User: The target is a TetR/AcrR family transcriptional regulator from Propionibacteriales.

Target sequence: MTTASVGRVGKPVKTPKHTRREQAAATRDRVIRAAIEVFAEAGYVGARMTDIAGRAGVAVQTVYFVFHTKGELLQACFDHAILGPDGLPPLQQPFIAEISVAESGRDALAAFVRGNTAILSRAAVIKEVAESAPHEPDAAAVVERSERRRRDGLGQVVDQIAERWGLRPGLDATDATDLLLMLSTSGPFLELRRYGWSEAKYAEWLTDTLTRELLG

Starting minibinder: DEELIQIAIDVFSAAHEQGLISEQELADYLREVIPKILNGEMDLDQLDARMLRAHTEGYKRAKQ

Here is the predicted structure of the unmutated complex.
């Protein structure tokens, strides 16, 4: 093969079905997947770009070319982790439609919990990696951006439930959003998992808890 | 040693090609790290940290 192309210059093309753009995207994905593993193992501060490159099977300068800082790489890992099976961001994932067609407030909360739990199963570790490096401005920025987006999204869920079925007496939408944020965040999920809870047990508990706390 | 030196050259040269560090900075970084690698005073972990610090500083400066 390598010597068969007399009069041809350069390397043989091995990927006729892939463009340069597709190759760049594949390389980016390998680096992100490797980085998720290395961050989970070593934490944000302890993660080495050379370890990530080795894990991804790329040259170290390739990692720097695709991601200019460790903070950018962490953000990319988080963004990748929150995507659904079809590459959809959270507000476009199927559970959002399930909330819209729910027949009760409890059913809406159950749909939310199914989607949230699926997101946490992929993203909670990276979120906790960022939260464990509060002295690192770039890691803190990942957390801040995540919490701002969560407040906006969960506020929409609360508003929809409040409009259609009402909240329990004495609870306004702002406080309901605060409770939803606090109860559905990554820390409790990871802690209960460490205690041996299955994701299904967590989801059932969270649905029951949210129903009582928001609906009464 | 030879692998570490090649990594340093590749990373700092790429940073220069991207406009993140000057030609003088490229030369200065290599003059700093190559002797330390050859003397056994810098291992892979130390080189990794040094390259990351230099690249991050150059990138943040370029965003200014």
């Amino acid at each position: 093969m390598t010597t068969a192309s007399v009069g041809r210059v350069g390397k043989p093309v091995k990927t006729p079905k892939h463009t340069r753009r597709e190759q760049a995207a594949a390389t980016r994905d390998r680096v992100i997947r490797a980085a998720i593993e290395v961050f989970a193992e070593a934490g944000y501060v302890g993660a080495r770009m050379t370890d990530i490159a080795g894990r991804a099977g790329v040259a170290v300068q390739t990692v720097y070319f695709v991601f200019h800082t460790k903070g950018e790489l962490l953000q990319a890992c988080f963004d990748h982790a929150i995507l659904g099976p079809d590459g959809l961001p959270p507000l476009q994932q199927p559970f959002i439609a399930e909330i819209s067609v729910a027949e009760s407030g409890r059913d809406a909360l159950a749909a939310f919990v199914r989607g949230n739990t699926a997101i946490l199963s992929r993203a909670a570790v990276i979120k906790e990696v960022a939260e464990s490096a509060p002295h690192e401005p770039d890691a803190a920025a990942v957390v801040e951006r995540s919490e701002r987006r969560r407040r906006d999204g969960l506020g929409q869920v609360v508003d929809q439930i409040a409009e259609r079925w009402g909240l329990r007496p004495g609870l306004d939408a702002t406080d309901a959003t605060d409770l939803l944020l606090m109860l559905s965040t990554s820390g409790p999920f990871l802690e209960l998992r460490r205690y041996g809870w299955s994701e299904a047990k967590y989801a059932e508990w969270l649905t029951d808890t949210l129903t009582r706390e928001l609906l009464g | 040693d030879e692998e570490l030196i090649q990594i340093a050259i590749d990373v700092f040269s790429a940073a220069h090609e991207q406009g993140l560090i000057s030609e003088q900075e490229l030369a200065d970084y290599l003059r700093e790290v190559i002797p330390k690698i050859l003397n056994g005073e810098m291992d892979l972990d130390q080189l990794d940290a040094r390259m990351l610090r230099a690249h991050t500083e150059g990138y943040k400066r370029a965003k200014q």

Reply: All structures and effects described here are predictions, and none rests on a binding measurement.

User: The first trial mutates the binder's Asp48 to Asn, in helix 3. What happens?

Reply: The starting design has no reliable placement on the target, so Asp48 has no contacts to describe. The mutation is expected to hurt. The variant's placement is also uncertain, leaving no structural explanation, and the starting design remains the parent, the best design so far.

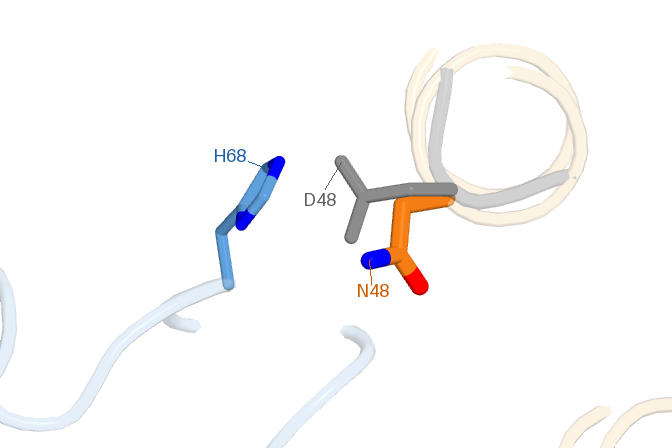
Asp48 to Asn with target His68, the parent overlaid on the variant's pose (old side chain gray, new orange, target residues blue). Dashes in these pictures mark polar contacts in a single prediction; the text goes by what most predictions agree on, which may be fewer bonds.

User: What about Asp45 to Ser, also in helix 3?

Reply: Asp45 likewise has no defined partner. The mutation is predicted to be neutral. Ser45 hydrogen bonds to target Arg48, but with no overall gain it is not kept.

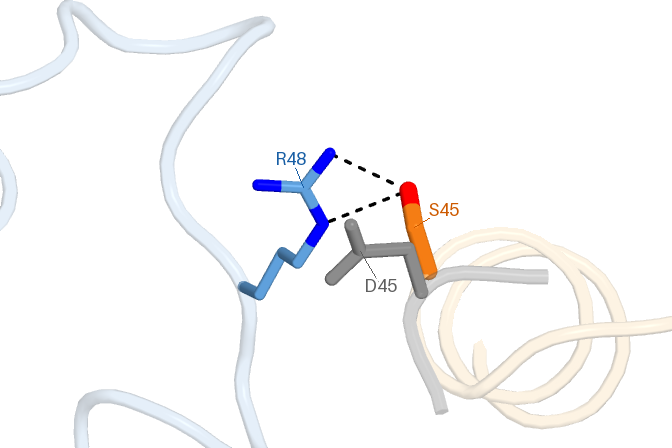
Asp45 to Ser, with target Arg48.

User: And His55 to Trp, further along that helix?

Reply: The contacts of His55 cannot be assigned either. With tryptophan, the modelled interface improves, and this becomes the parent. Trp55 rests against target Tyr64, Phe65 and His68, and its broad ring probably anchors the binder on this aromatic patch.

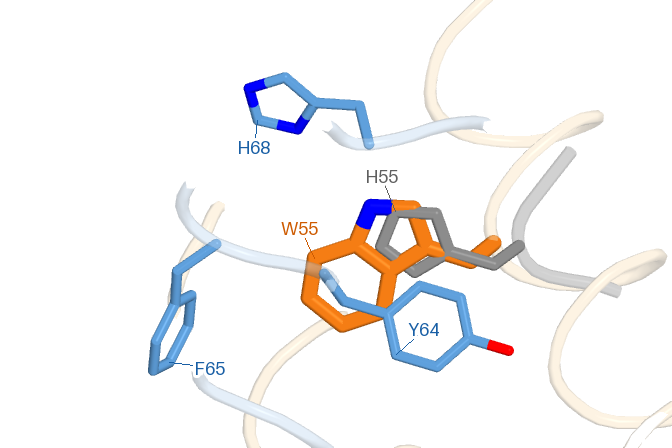
His55 to Trp, with target Tyr64, Phe65 and His68.

User: How does Asp45 to Ser fare on this parent?

Reply: Here Asp45 lies against target Arg48 and forms a salt bridge with it. Serine is computed to be strongly unfavorable and is dropped. The binder loses its defined position, suggesting that this parent depends on the charge pair.

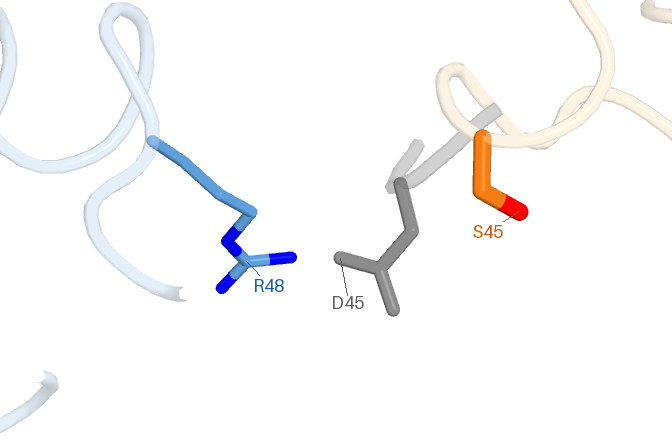
Asp45 to Ser, overlaid on the parent's pose, with target Arg48.

User: What if Glu2 to Lys and Ile7 to Met are made together in helix 1?

Reply: Glu2 has no consistent target contact, while Ile7 touches target Val60. The pair is predicted to be beneficial, and both are carried forward. Lys2 finds no steady partner, but Met7 reaches target Thr50 as well as Val60. The longer, flexible side chain may fit this surface better, though neither mutation is tested alone.

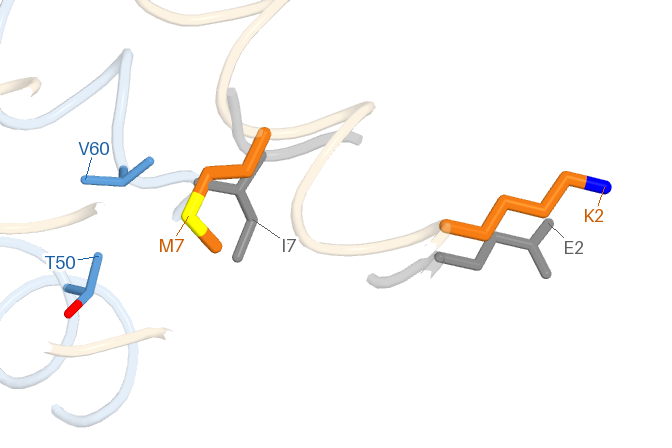
Ile7 to Met and Glu2 to Lys, with target Thr50 and Val60.

User: With those in place, what does Asp45 to Ser do?

Reply: Asp45 still leans on target Arg48 and pairs with its charge. The modelled interface deteriorates sharply, so aspartate stays. No dependable binding mode remains, plausibly because a short, neutral serine cannot replace the salt bridge.

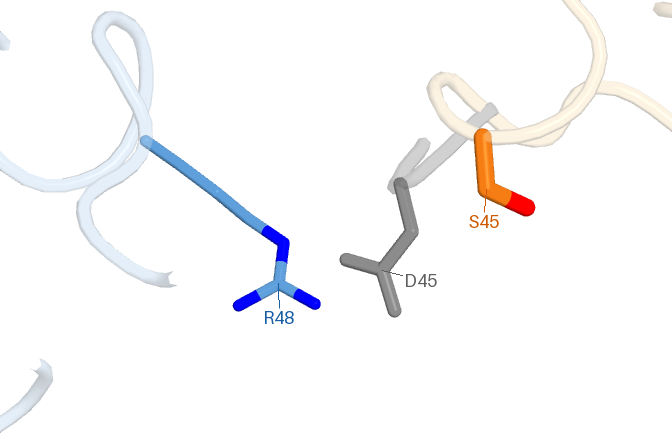
Asp45 to Ser, superimposed on the parent's pose, with target Arg48.

User: What about Asp48 to Tyr?

Reply: Asp48 contacts target Arg48 and Thr50, hydrogen bonding to the target backbone at Met49 and Thr50 and to the Thr50 side chain. Tyrosine is predicted to be very harmful and is discarded. The variant cannot be placed reliably. A compact carboxylate suits backbone NH groups at the start of a helix, and a bulky ring probably cannot take over that role.

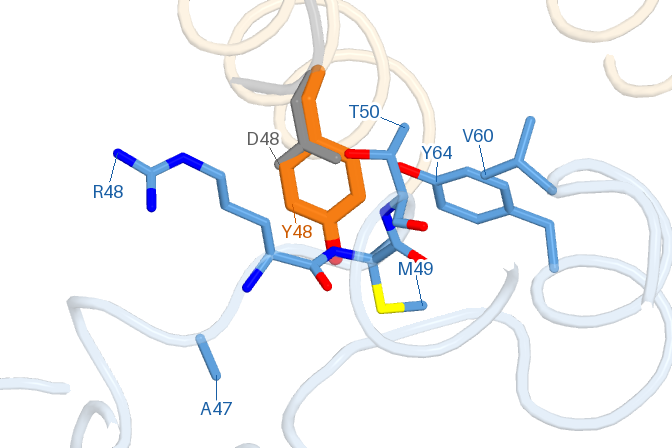
Asp48 to Tyr, overlaid on the parent's pose, with target residues including Arg48, Met49 and Thr50.

User: And Leu44 to Pro, early in helix 3?

Reply: Leu44 sits against target Thr50. The mutation is computed to be unfavorable, so leucine is retained. Pro44 makes no lasting target contact, and the lost packing is the likely cost, perhaps along with a change in local helix shape.

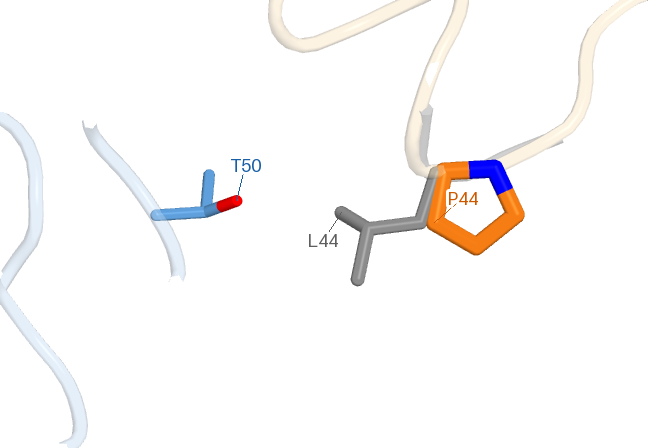
Leu44 to Pro, with target Thr50.

User: What does Tyr59 to Phe do, near the other end of that helix?

Reply: Tyr59 lies across target His68, Thr69 and Glu72, with a hydrogen bond to Glu72. Phenylalanine is expected to hurt considerably and is not adopted. It touches the same residues but lacks the hydrogen bond, which points to the hydroxyl as important in this parent.

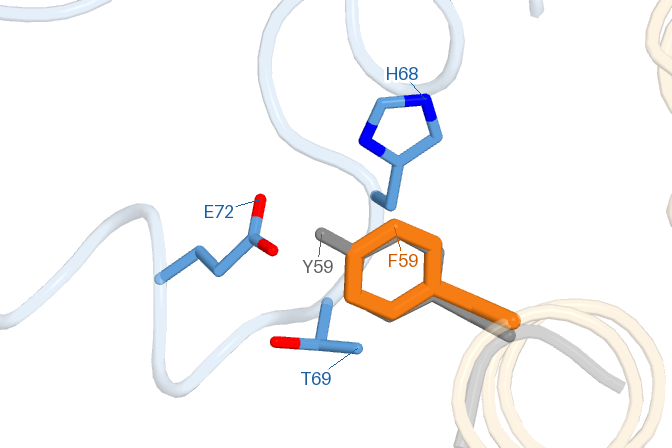
Tyr59 to Phe, with target His68, Thr69 and Glu72.

User: How about Tyr59 to Arg?

Reply: This replaces the same ring and its hydrogen bond to target Glu72. The result is predicted to be highly deleterious, and the parent stands. Arginine could in principle pair with glutamate, yet no clear docking emerges. A flexible, charged chain may be a poor substitute for the rigid ring.

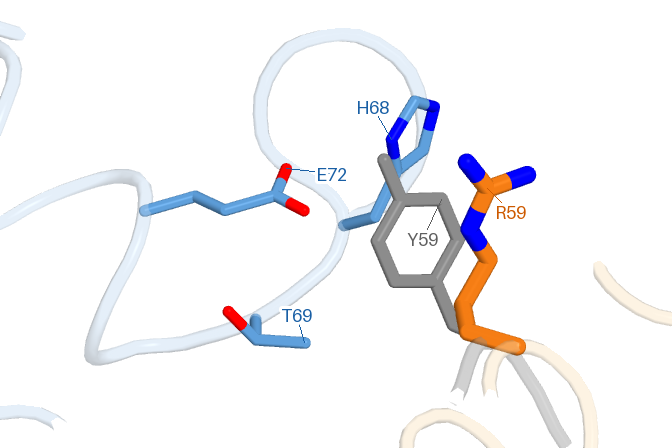
Tyr59 to Arg, with target His68, Thr69 and Glu72.

User: Back in helix 1, what about Ala14 to Tyr?

Reply: Ala14 touches target Phe65. The modelled interface deteriorates greatly, so alanine stays. The binder's position becomes uncertain, perhaps because a large ring cannot fit where a methyl group meets the target.

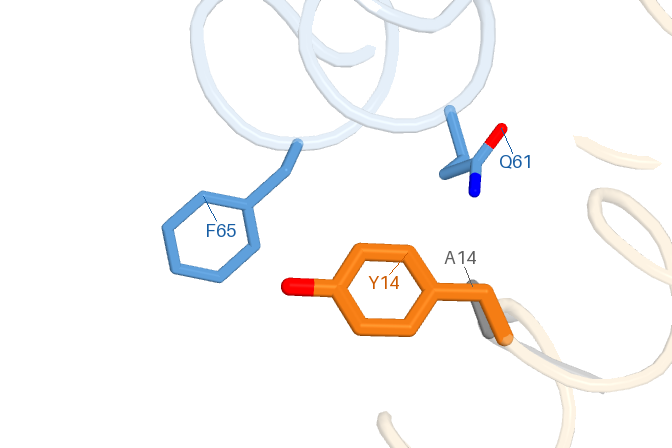
Ala14 to Tyr, with target Gln61 and Phe65.

User: And Val11 to Arg, a turn earlier?

Reply: Val11 nestles against target Gln61 and Tyr64. Arginine is computed to be very unfavorable and is set aside. The variant has no settled arrangement on the target, and burying a long, charged side chain in a snug site is the likely difficulty.

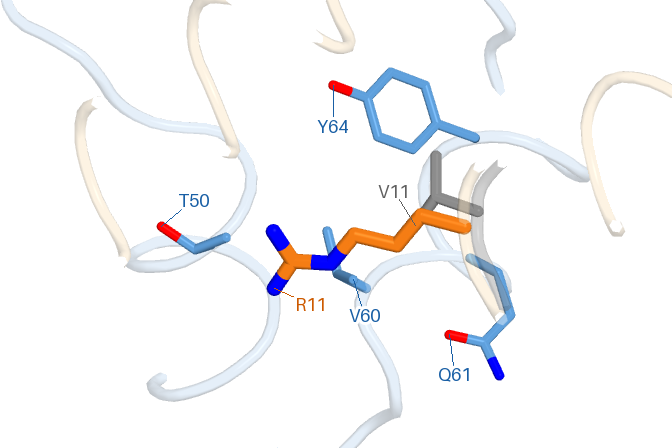
Val11 to Arg, overlaid on the parent's pose, with target Thr50, Val60, Gln61 and Tyr64.

User: What happens when Leu20 to Glu is combined with Leu52 to Trp?

Reply: Leu20, in a loop, only grazes target His68. Leu52, in helix 3, contacts target Met49, Tyr64 and Lys70, and its backbone hydrogen bonds to that tyrosine. Together the mutations are predicted to be severely harmful, and neither is kept. No trustworthy complex results. Crowding by Trp52 is plausible, but the new charge at position 20 could also be responsible.

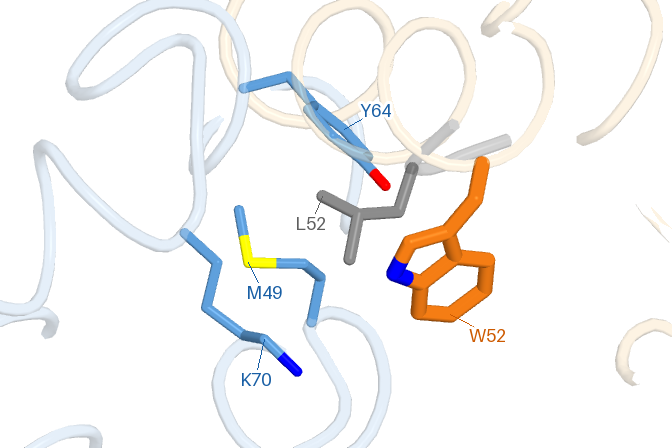
Leu52 to Trp, overlaid on the parent's pose, with target Met49, Tyr64 and Lys70.

User: What about Tyr59 to His?

Reply: Tyr59 has its packing on target His68, Thr69 and Glu72, plus the hydrogen bond. Histidine is expected to hurt badly, so tyrosine remains. His59 still meets His68 and Thr69 but no longer Glu72, and binder Lys60 loses its salt bridge to target Asp138. Taken with the other substitutions, this suggests that the site needs both a ring and a polar tip with tyrosine's reach.

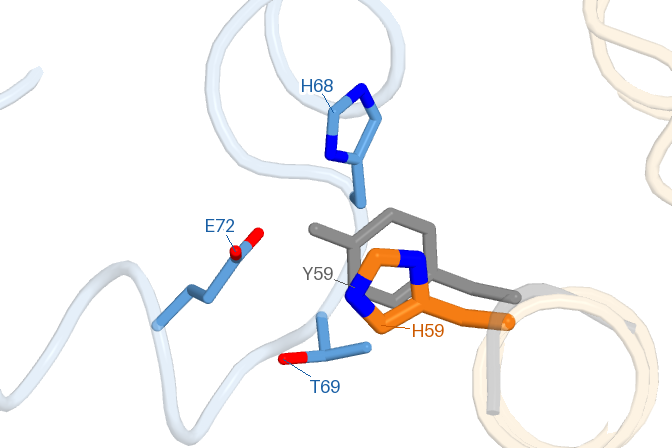
Tyr59 to His, with target His68, Thr69 and Glu72.

User: And Leu52 to Asn?

Reply: Leu52 sits among target Met49, Tyr64 and Lys70, with its backbone bonded to Tyr64. The mutation is predicted to be helpful and joins the parent. Asn52 keeps the packing and backbone bond with Tyr64 and adds a hydrogen bond to the backbone of Lys70, which leucine's side chain cannot make. That may explain the gain, though other contacts shift too. Binder Gln18 gains a hydrogen bond to the backbone of target Phe65, while binder Ala14, Asp45 and Asp48 lose packing against target Phe65, Arg48 and Thr50, respectively.

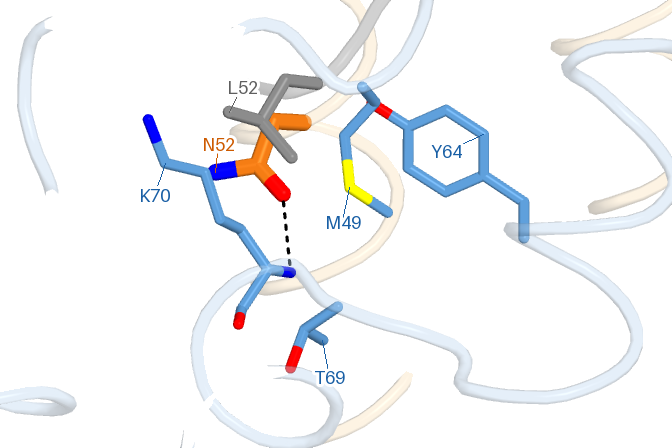
Leu52 to Asn, with target Met49, Tyr64, Thr69 and Lys70.

User: What does Asp45 to Ser do in this background?

Reply: Asp45 retains its salt bridge to target Arg48. This time serine is predicted to be harmless, but it offers no clear gain and is not carried forward. Ser45 only brushes Arg48, and binder Asn52 loses its packing against target Tyr64. The hydrogen bonds that arrive with Asn52 may make the salt bridge less necessary.

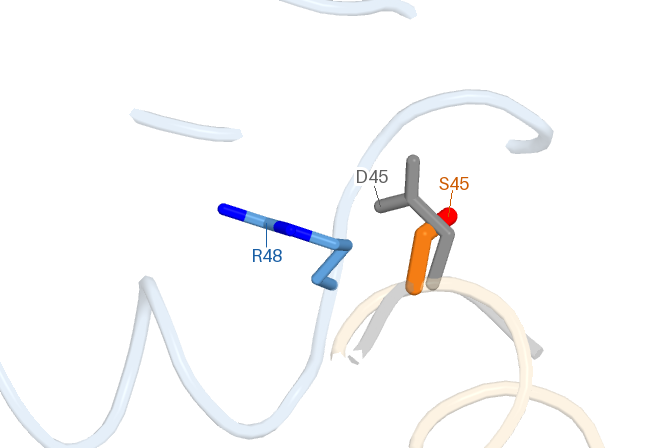
Asp45 to Ser, shown with target Arg48.

User: How about Asp48 to Leu?

Reply: Asp48 now rests on target Arg48 and Met49 and keeps its hydrogen bonds to target Met49 and Thr50. Leucine is predicted to be strongly deleterious and is rejected. The binder no longer docks in a defined way, probably because leucine, though similar in shape, cannot accept those hydrogen bonds.

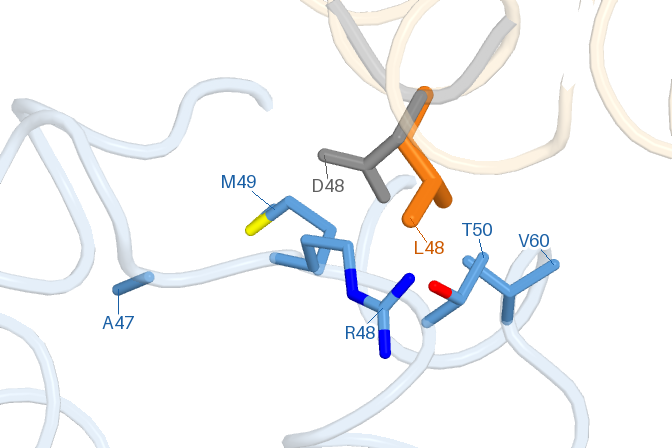
Asp48 to Leu, overlaid on the parent's pose, with target residues including Arg48, Met49 and Thr50.

User: Which design is best overall?

Reply: It is the one carrying Glu2 to Lys, Ile7 to Met, Leu52 to Asn and His55 to Trp. It is computed to be far more favorable than the start, and its interface is predicted with confidence.

Final sequence: DKELIQMAIDVFSAAHEQGLISEQELADYLREVIPKILNGEMDLDQLDARMNRAWTEGYKRAKQ

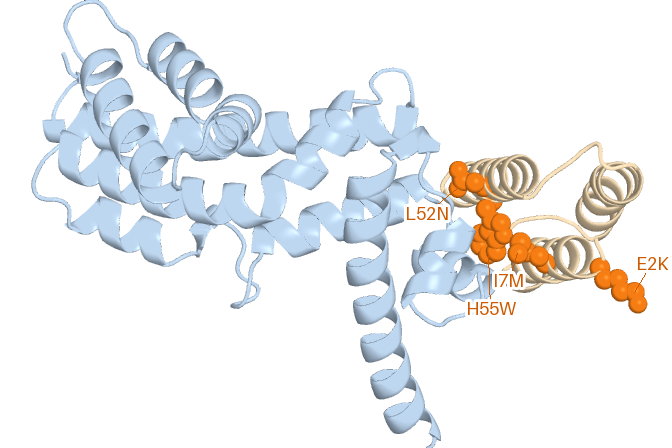
The final complex, with the target pale blue, the binder pale orange and the side chains that differ from the start as orange spheres.

User: What does this target want from a binder?

Reply: The predictions favor an interface carried mainly by binder helix 3. They favor aspartate at position 48 to hydrogen bond with target Met49 and Thr50, asparagine at 52 to meet the backbone of target Lys70, and tryptophan at 55 against target Tyr64 and His68. At 59, tyrosine is preferred over every alternative tried against target His68, Thr69 and Glu72, although its hydrogen bond is not evident in the final model.

Around these, binder Leu44 packs against target Arg48 and Thr50, and binder Asp45 and Lys60 pair with target Arg48 and Asp138, respectively. Helix 1 supplies nonpolar packing, with Met7 on target Thr50 and Val60 and the compact Val11 on target Val60, Gln61 and Tyr64, while its Gln18 bonds to the backbone of target Phe65.

The predictions argue against large side chains like arginine at binder position 11 or tyrosine at 14, proline at 44, and replacing Asp48 or Tyr59. Keeping Asp45 is the safer choice, since serine there ranges from neutral to very harmful depending on the rest of the modelled interface.